# Designing an antibody against a DUF4926 protein

The target was a DUF4926 domain-containing protein from Methylobacterium.

Target sequence: MPTTFVLAPDAPLAIRELDTARLLLEVTDDEGREVPAGSVGTVVGVWNQGEAYEVEFVTPFQALATVESGQLVRVSEATP

Its binding site combined hydrophobic strand residues, including L18, V44, W47 and L64, with many acidic ones: E51, E54, E56 and E68 on strands, and E17, D30 and E31 in loops. The binder was an antibody Fv.

Starting sequences: VH: EVQLVESGGGVVQPGRSLRLSCAASGFNFKHKPMHWVRQAPGKGPEWVAVISKNGRLTHSADSVKGRFTISRDNSFNTLYLQMNSLGPEDTAVYYCARLLIYRLFVPSSEDDFFWGQGTLVTVSS VL: QSVLTQPPSVSGAPGQRVTISCTGSSSNMGEYSYVHWYQQLPGRAPKLLIFDNDERASGVPDRFSGSKSGTSASLAITGLQTEDEAYYYCQSGEINSQALVFGGGTKVTVL

Numbering runs sequentially along each chain. Antibody residues are marked heavy-chain or light-chain, and unmarked residues belong to the target. Every structure and binding effect described here was predicted by computation, not measured.

## 1. Heavy-chain Y102F and light-chain N96G

Together, these changes were expected to enhance affinity over the start, and both were carried forward. Heavy-chain 102 rested against V44 with or without its hydroxyl. Light-chain N96 had made hydrogen bonds with E17, whereas the glycine bonded backbone to backbone with V46. Glycine's flexibility may have helped the loop meet that strand, but neither change was tested alone here.

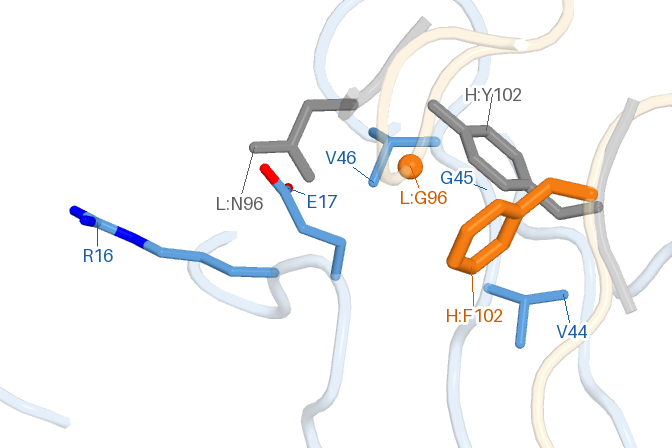
Light-chain N96G and heavy-chain Y102F near target E17, V44 and V46, with old side chains gray, new ones orange and target residues blue. These views use one predicted model apiece and draw its polar contacts as dashes; a bond that most other predictions lack is treated as absent in the text.

## 2. Heavy-chain H31Y and light-chain Q98V

This pair was expected to enhance affinity and gave the new best design so far. Heavy-chain Y31 kept the histidine's contacts with D30, E31 and G32 and also reached T28. Light-chain V98 stayed against W47 but lacked the glutamine's hydrogen bond to the V46 backbone. A broader ring on the loop or a nonpolar neighbor for W47 could explain the gain, which came despite heavy-chain D112 approaching the like-charged E31.

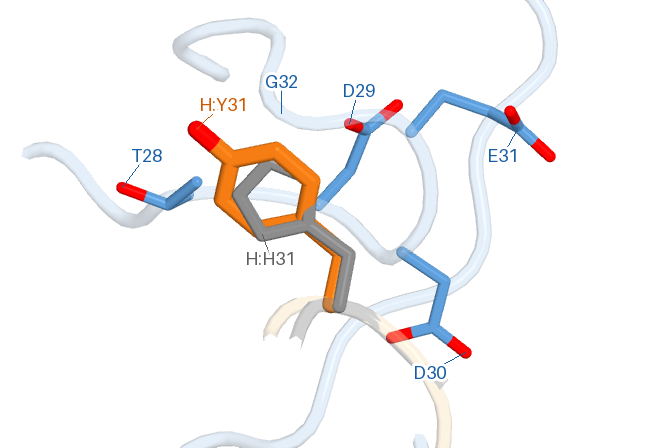
Heavy-chain H31Y beside target residues T28 to G32.

## 3. Heavy-chain S52L and V106H

Affinity was expected to be greatly reduced by these changes, and neither was kept. Heavy-chain L52 added T66 to the serine's contact with W47. Heavy-chain H106 retained the valine's contacts with E56 and Q62 and added hydrogen bonds to E56 and the F57 backbone. Elsewhere, heavy-chain K53 lost its salt bridge with D30. That loss, or crowding by the larger side chains, may have outweighed the new contacts.

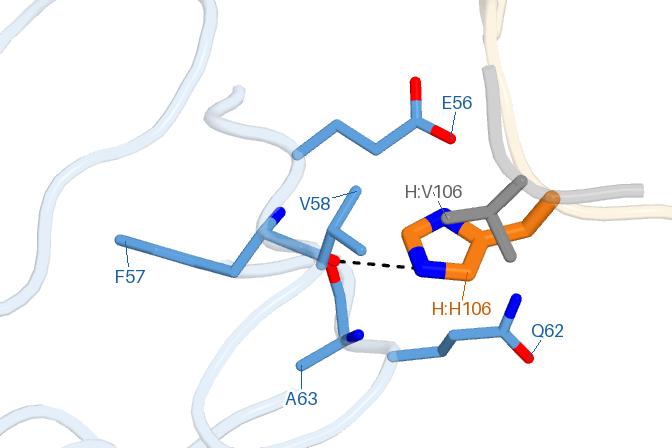
Heavy-chain V106H near target E56, F57 and Q62.

## 4. Light-chain G93K

Lysine here was expected to enhance affinity, and it was adopted. The glycine had made no lasting contact with the target, while the lysine formed a salt bridge with E17. Nearby, light-chain S97 gained a backbone hydrogen bond with V46 and light-chain V98 met G45, although light-chain I95 drew away from E17. A long, positive side chain probably helped anchor this loop to the acidic surface.

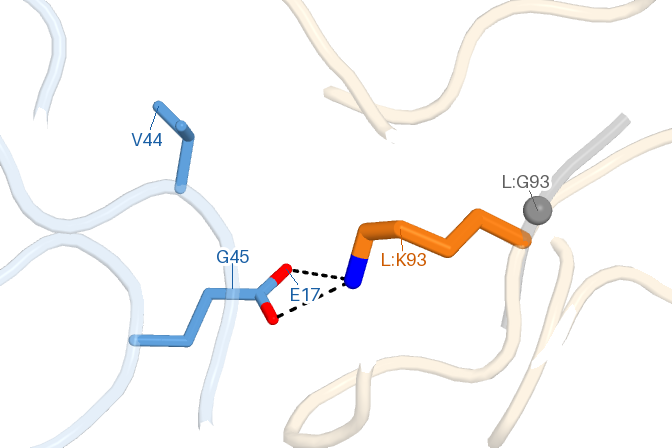
Light-chain G93K with target E17, V44 and G45.

## 5. Heavy-chain Y31L

This change was expected to leave affinity about the same, so the tyrosine stayed. Leucine still lay against D30, E31 and G32 but did not reach T28. A sizable aliphatic side chain apparently covered this loop about as well as an aromatic ring.

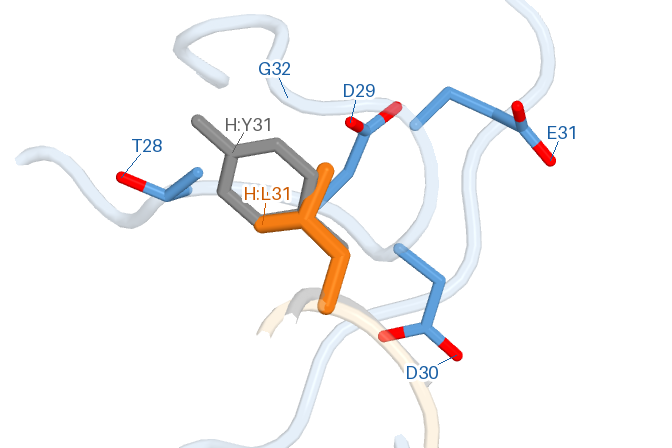
Heavy-chain Y31L alongside target T28, D30, E31 and G32.

## 6. Heavy-chain K32N

Asparagine at this position was expected to reduce affinity and was not retained. The lysine had formed a salt bridge with E31 and a hydrogen bond to the D30 backbone, whereas asparagine only grazed D30. Being shorter and neutral, it presumably lacked both the reach and the charge to engage this acidic loop.

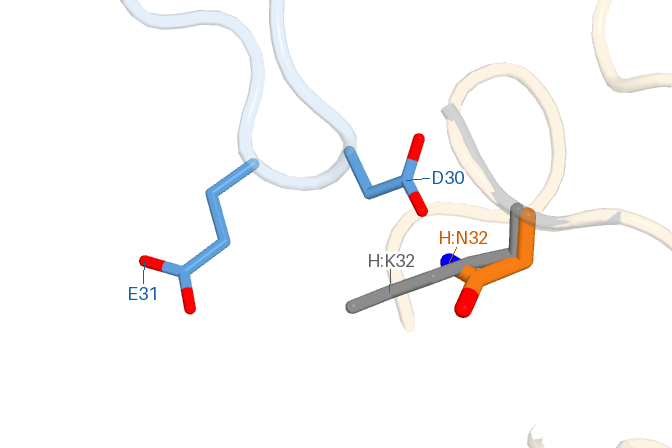
Heavy-chain K32N facing target D30 and E31.

## 7. Heavy-chain P33K

This change was expected to enhance affinity and joined the best design so far. Proline had only brushed D30. Lysine formed salt bridges with D30 and E54 and lay against W47 and E54, while heavy-chain I101 lost its contact with E54. Lysine seems well suited to this mixed surface, since its hydrocarbon stem can rest on a ring while its charged tip meets carboxylates.

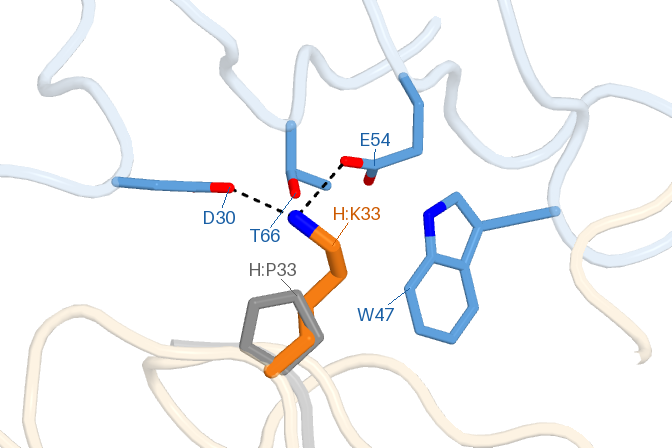
Heavy-chain P33K among target D30, W47 and E54.

## 8. Heavy-chain L57R and L104Y

Little difference in affinity was expected from this pair, which was set aside. Heavy-chain R57 preserved the leucine's packing against W47, E51 and A52 and added salt bridges with E51 and E68. However, heavy-chain R56 lost its own bridge to E68, so the new charge may have partly displaced an existing one. Heavy-chain Y104 kept the backbone hydrogen bond to E56 and additionally touched L18.

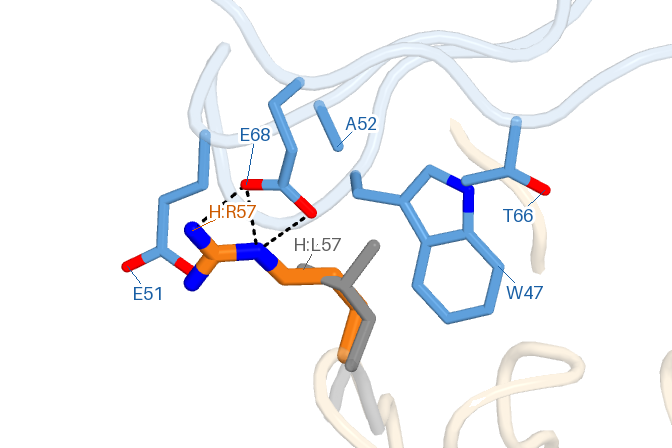
Heavy-chain L57R near target W47, E51, A52 and E68.

## 9. Heavy-chain Y31G and L104F

These changes were expected to reduce affinity, and both were dropped. Glycine at heavy-chain 31 gave up the tyrosine's broad packing for a faint contact with D30, and neighboring heavy-chain K32 lost its hydrogen bond to the D30 backbone. Heavy-chain F104 still bonded to E56 through its backbone and gained contacts with L18 and T42. Uncovering the acidic loop is the likelier cause, although the two effects were not separated.

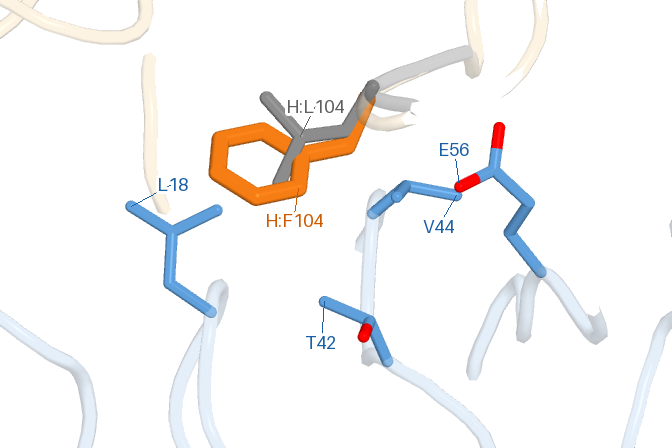
Heavy-chain L104F with target L18, T42 and E56.

## 10. Heavy-chain Y31H and light-chain V98S

This design was expected to reduce affinity sharply, leaving the best design so far unchanged. Heavy-chain H31 touched E31 and G32 but lost T28 and D30. Light-chain S98 remained against W47, without the valine's G45 contact or its backbone hydrogen bond with V46. Heavy-chain H59 also let go of W47 and N48. Loosening several parts of the interface at once may account for the size of the effect.

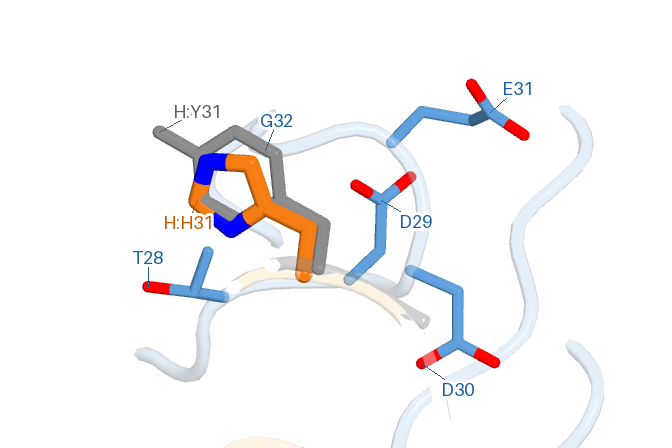
Heavy-chain Y31H next to target residues T28 to G32.

## 11. Heavy-chain R56N and light-chain K93S

Reduced affinity was expected for this pair, so it was not carried forward. At heavy-chain 56, the salt bridge with E68 became a hydrogen bond from a neutral side chain. At light-chain 93, serine lost the E17 bridge and made no stable contact in its place. Removing two positive charges probably weakened attraction to the acidic site.

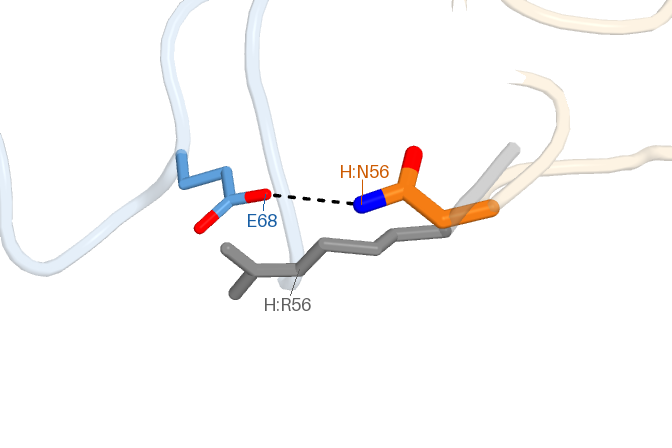
Heavy-chain R56N opposite target E68.

## 12. Heavy-chain F102Y

Restoring the tyrosine was expected to have little effect on affinity, and phenylalanine remained. Both rings rested against V44, so the hydroxyl appeared unimportant. This suggests that light-chain N96G contributed more to the first design's gain, though the surrounding sequence had since changed.

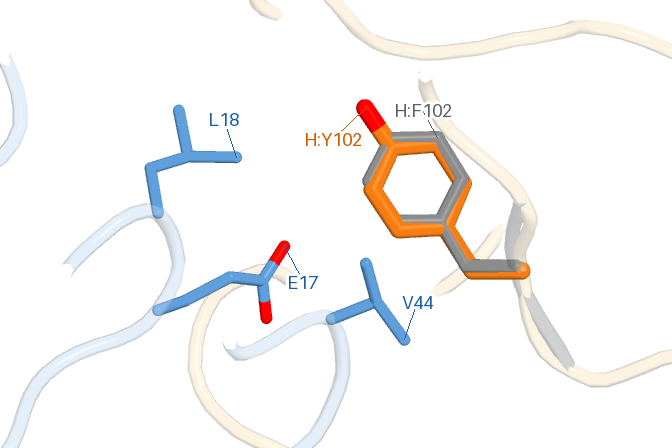
Heavy-chain F102Y near target E17, L18 and V44.

## 13. Light-chain G96R

Affinity was expected to hold steady with arginine, and the glycine was kept. By this stage the glycine's backbone was hydrogen bonded to E17, and arginine made the same bond without adding a salt bridge. A positive charge near an acidic residue evidently offered little unless the two actually paired.

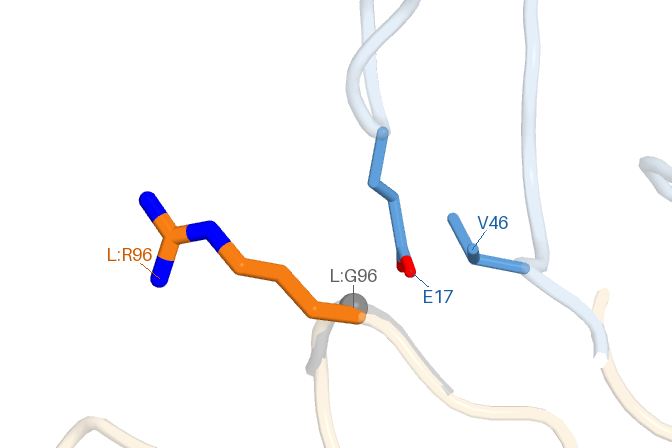
Light-chain G96R beside target E17 and V46.

## 14. Heavy-chain L57F and H59S

These changes were expected neither to enhance nor to reduce affinity appreciably, and were not adopted. Heavy-chain F57 extended the leucine's contacts with W47, E51 and A52 to include E68. Heavy-chain S59 still touched W47 but lost the histidine's hydrogen bond to N48. A small gain and a small loss may have canceled, or both positions may simply be tolerant.

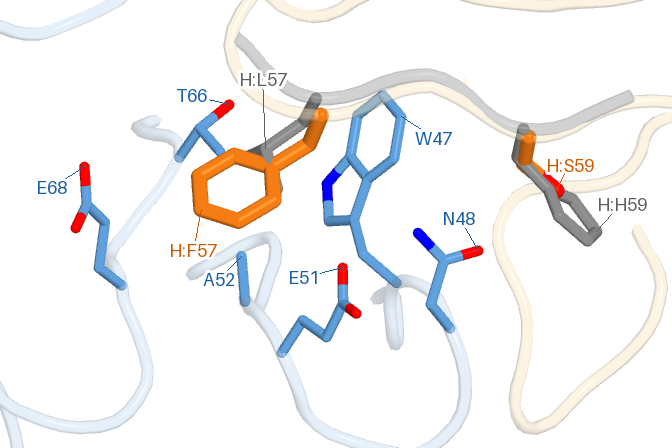
Heavy-chain L57F and H59S around target W47, N48, E51 and E68.

## 15. Heavy-chain H59W and light-chain I95R

Expected affinity was about level with the best design so far, which stayed in place. Heavy-chain W59 lay against W47 and N48, but the hydrogen bonds to N48 from the former histidine and the heavy-chain T58 backbone disappeared. Light-chain R95 turned a marginal E17 contact into a salt bridge, with packing against E17 and L18. The lost bonds may have offset this, and E17 already had a partner in light-chain K93.

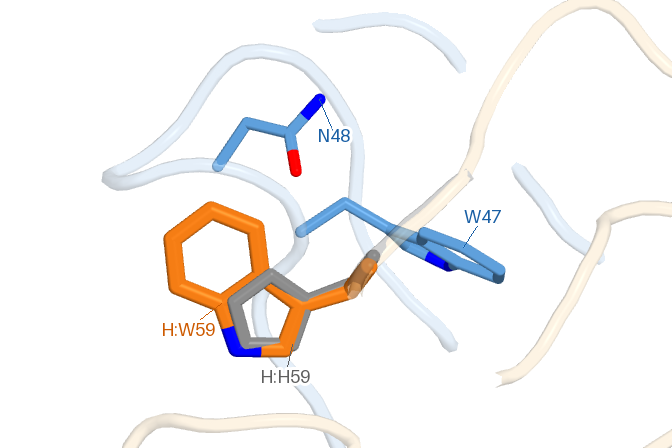
Heavy-chain H59W with target W47 and N48.

## 16. Light-chain K93S and S97G

The two changes were expected to reduce affinity and were discarded. Serine at light-chain 93 again gave up the E17 salt bridge. Light-chain G97 lost the backbone hydrogen bond with V46 and only skimmed G45 and V46, while heavy-chain H59 disengaged from W47 and N48. The result fits a useful role for the lysine, though added loop flexibility may also have contributed.

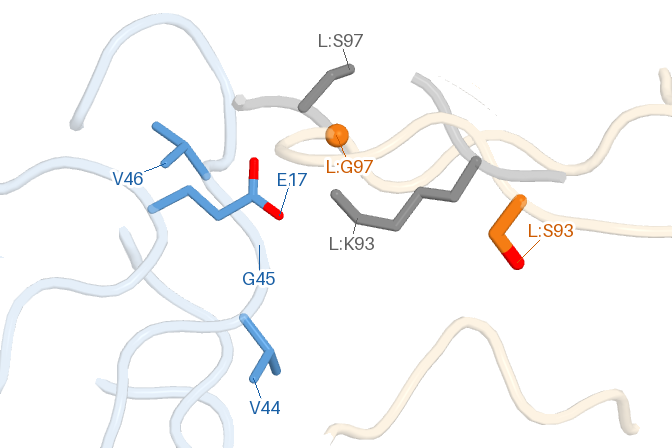
Light-chain K93S and S97G near target E17, G45 and V46.

## The best design and what the target wants

Design 7 was the best overall and was expected to enhance affinity greatly over the start, with a confidently predicted interface. It carried heavy-chain H31Y, P33K and Y102F and light-chain G93K, N96G and Q98V.

Final sequences: VH: EVQLVESGGGVVQPGRSLRLSCAASGFNFKYKKMHWVRQAPGKGPEWVAVISKNGRLTHSADSVKGRFTISRDNSFNTLYLQMNSLGPEDTAVYYCARLLIFRLFVPSSEDDFFWGQGTLVTVSS VL: QSVLTQPPSVSGAPGQRVTISCTGSSSNMGEYSYVHWYQQLPGRAPKLLIFDNDERASGVPDRFSGSKSGTSASLAITGLQTEDEAYYYCQSKEIGSVALVFGGGTKVTVL

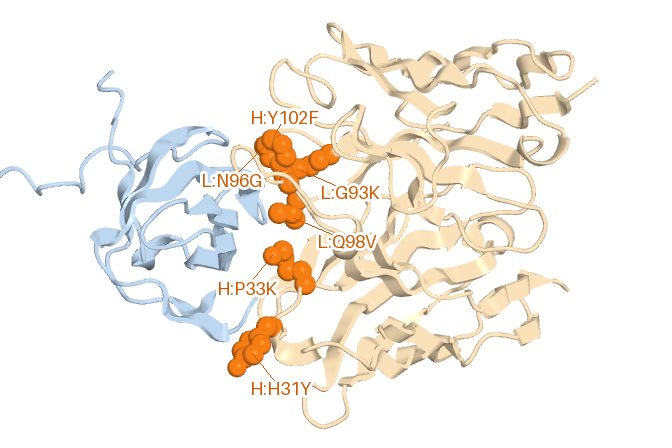
The final complex, with the target pale blue, the antibody pale orange and side chains that differ from the start as orange spheres.

The predictions favored long, positive side chains placed where they could pair with the target's acids. The clearest cases were lysines at heavy-chain 32 for E31, heavy-chain 33 for D30 and E54, and light-chain 93 for E17. Heavy-chain R56, facing E68, fitted the pattern but was changed only as part of a pair.

They also favored a bulky tyrosine or leucine at heavy-chain 31, and accepted either phenylalanine or tyrosine at heavy-chain 102 against V44. The best design surrounded W47 with side chains including heavy-chain V50 and L57 and light-chain V98. Backbone hydrogen bonds tied heavy-chain 104 to 106 to E56, and light-chain 97 and 98 to V46.

The predictions argued against replacing the paired lysines with short, neutral residues. With less certainty, because the changes came in pairs, they disfavored glycine at heavy-chain 31 or light-chain 97, serine at light-chain 98 together with histidine at heavy-chain 31, and enlarging heavy-chain 52 and 106 together. Designs with extra arginines that found no partner, or took up an acid already paired, brought no expected gain.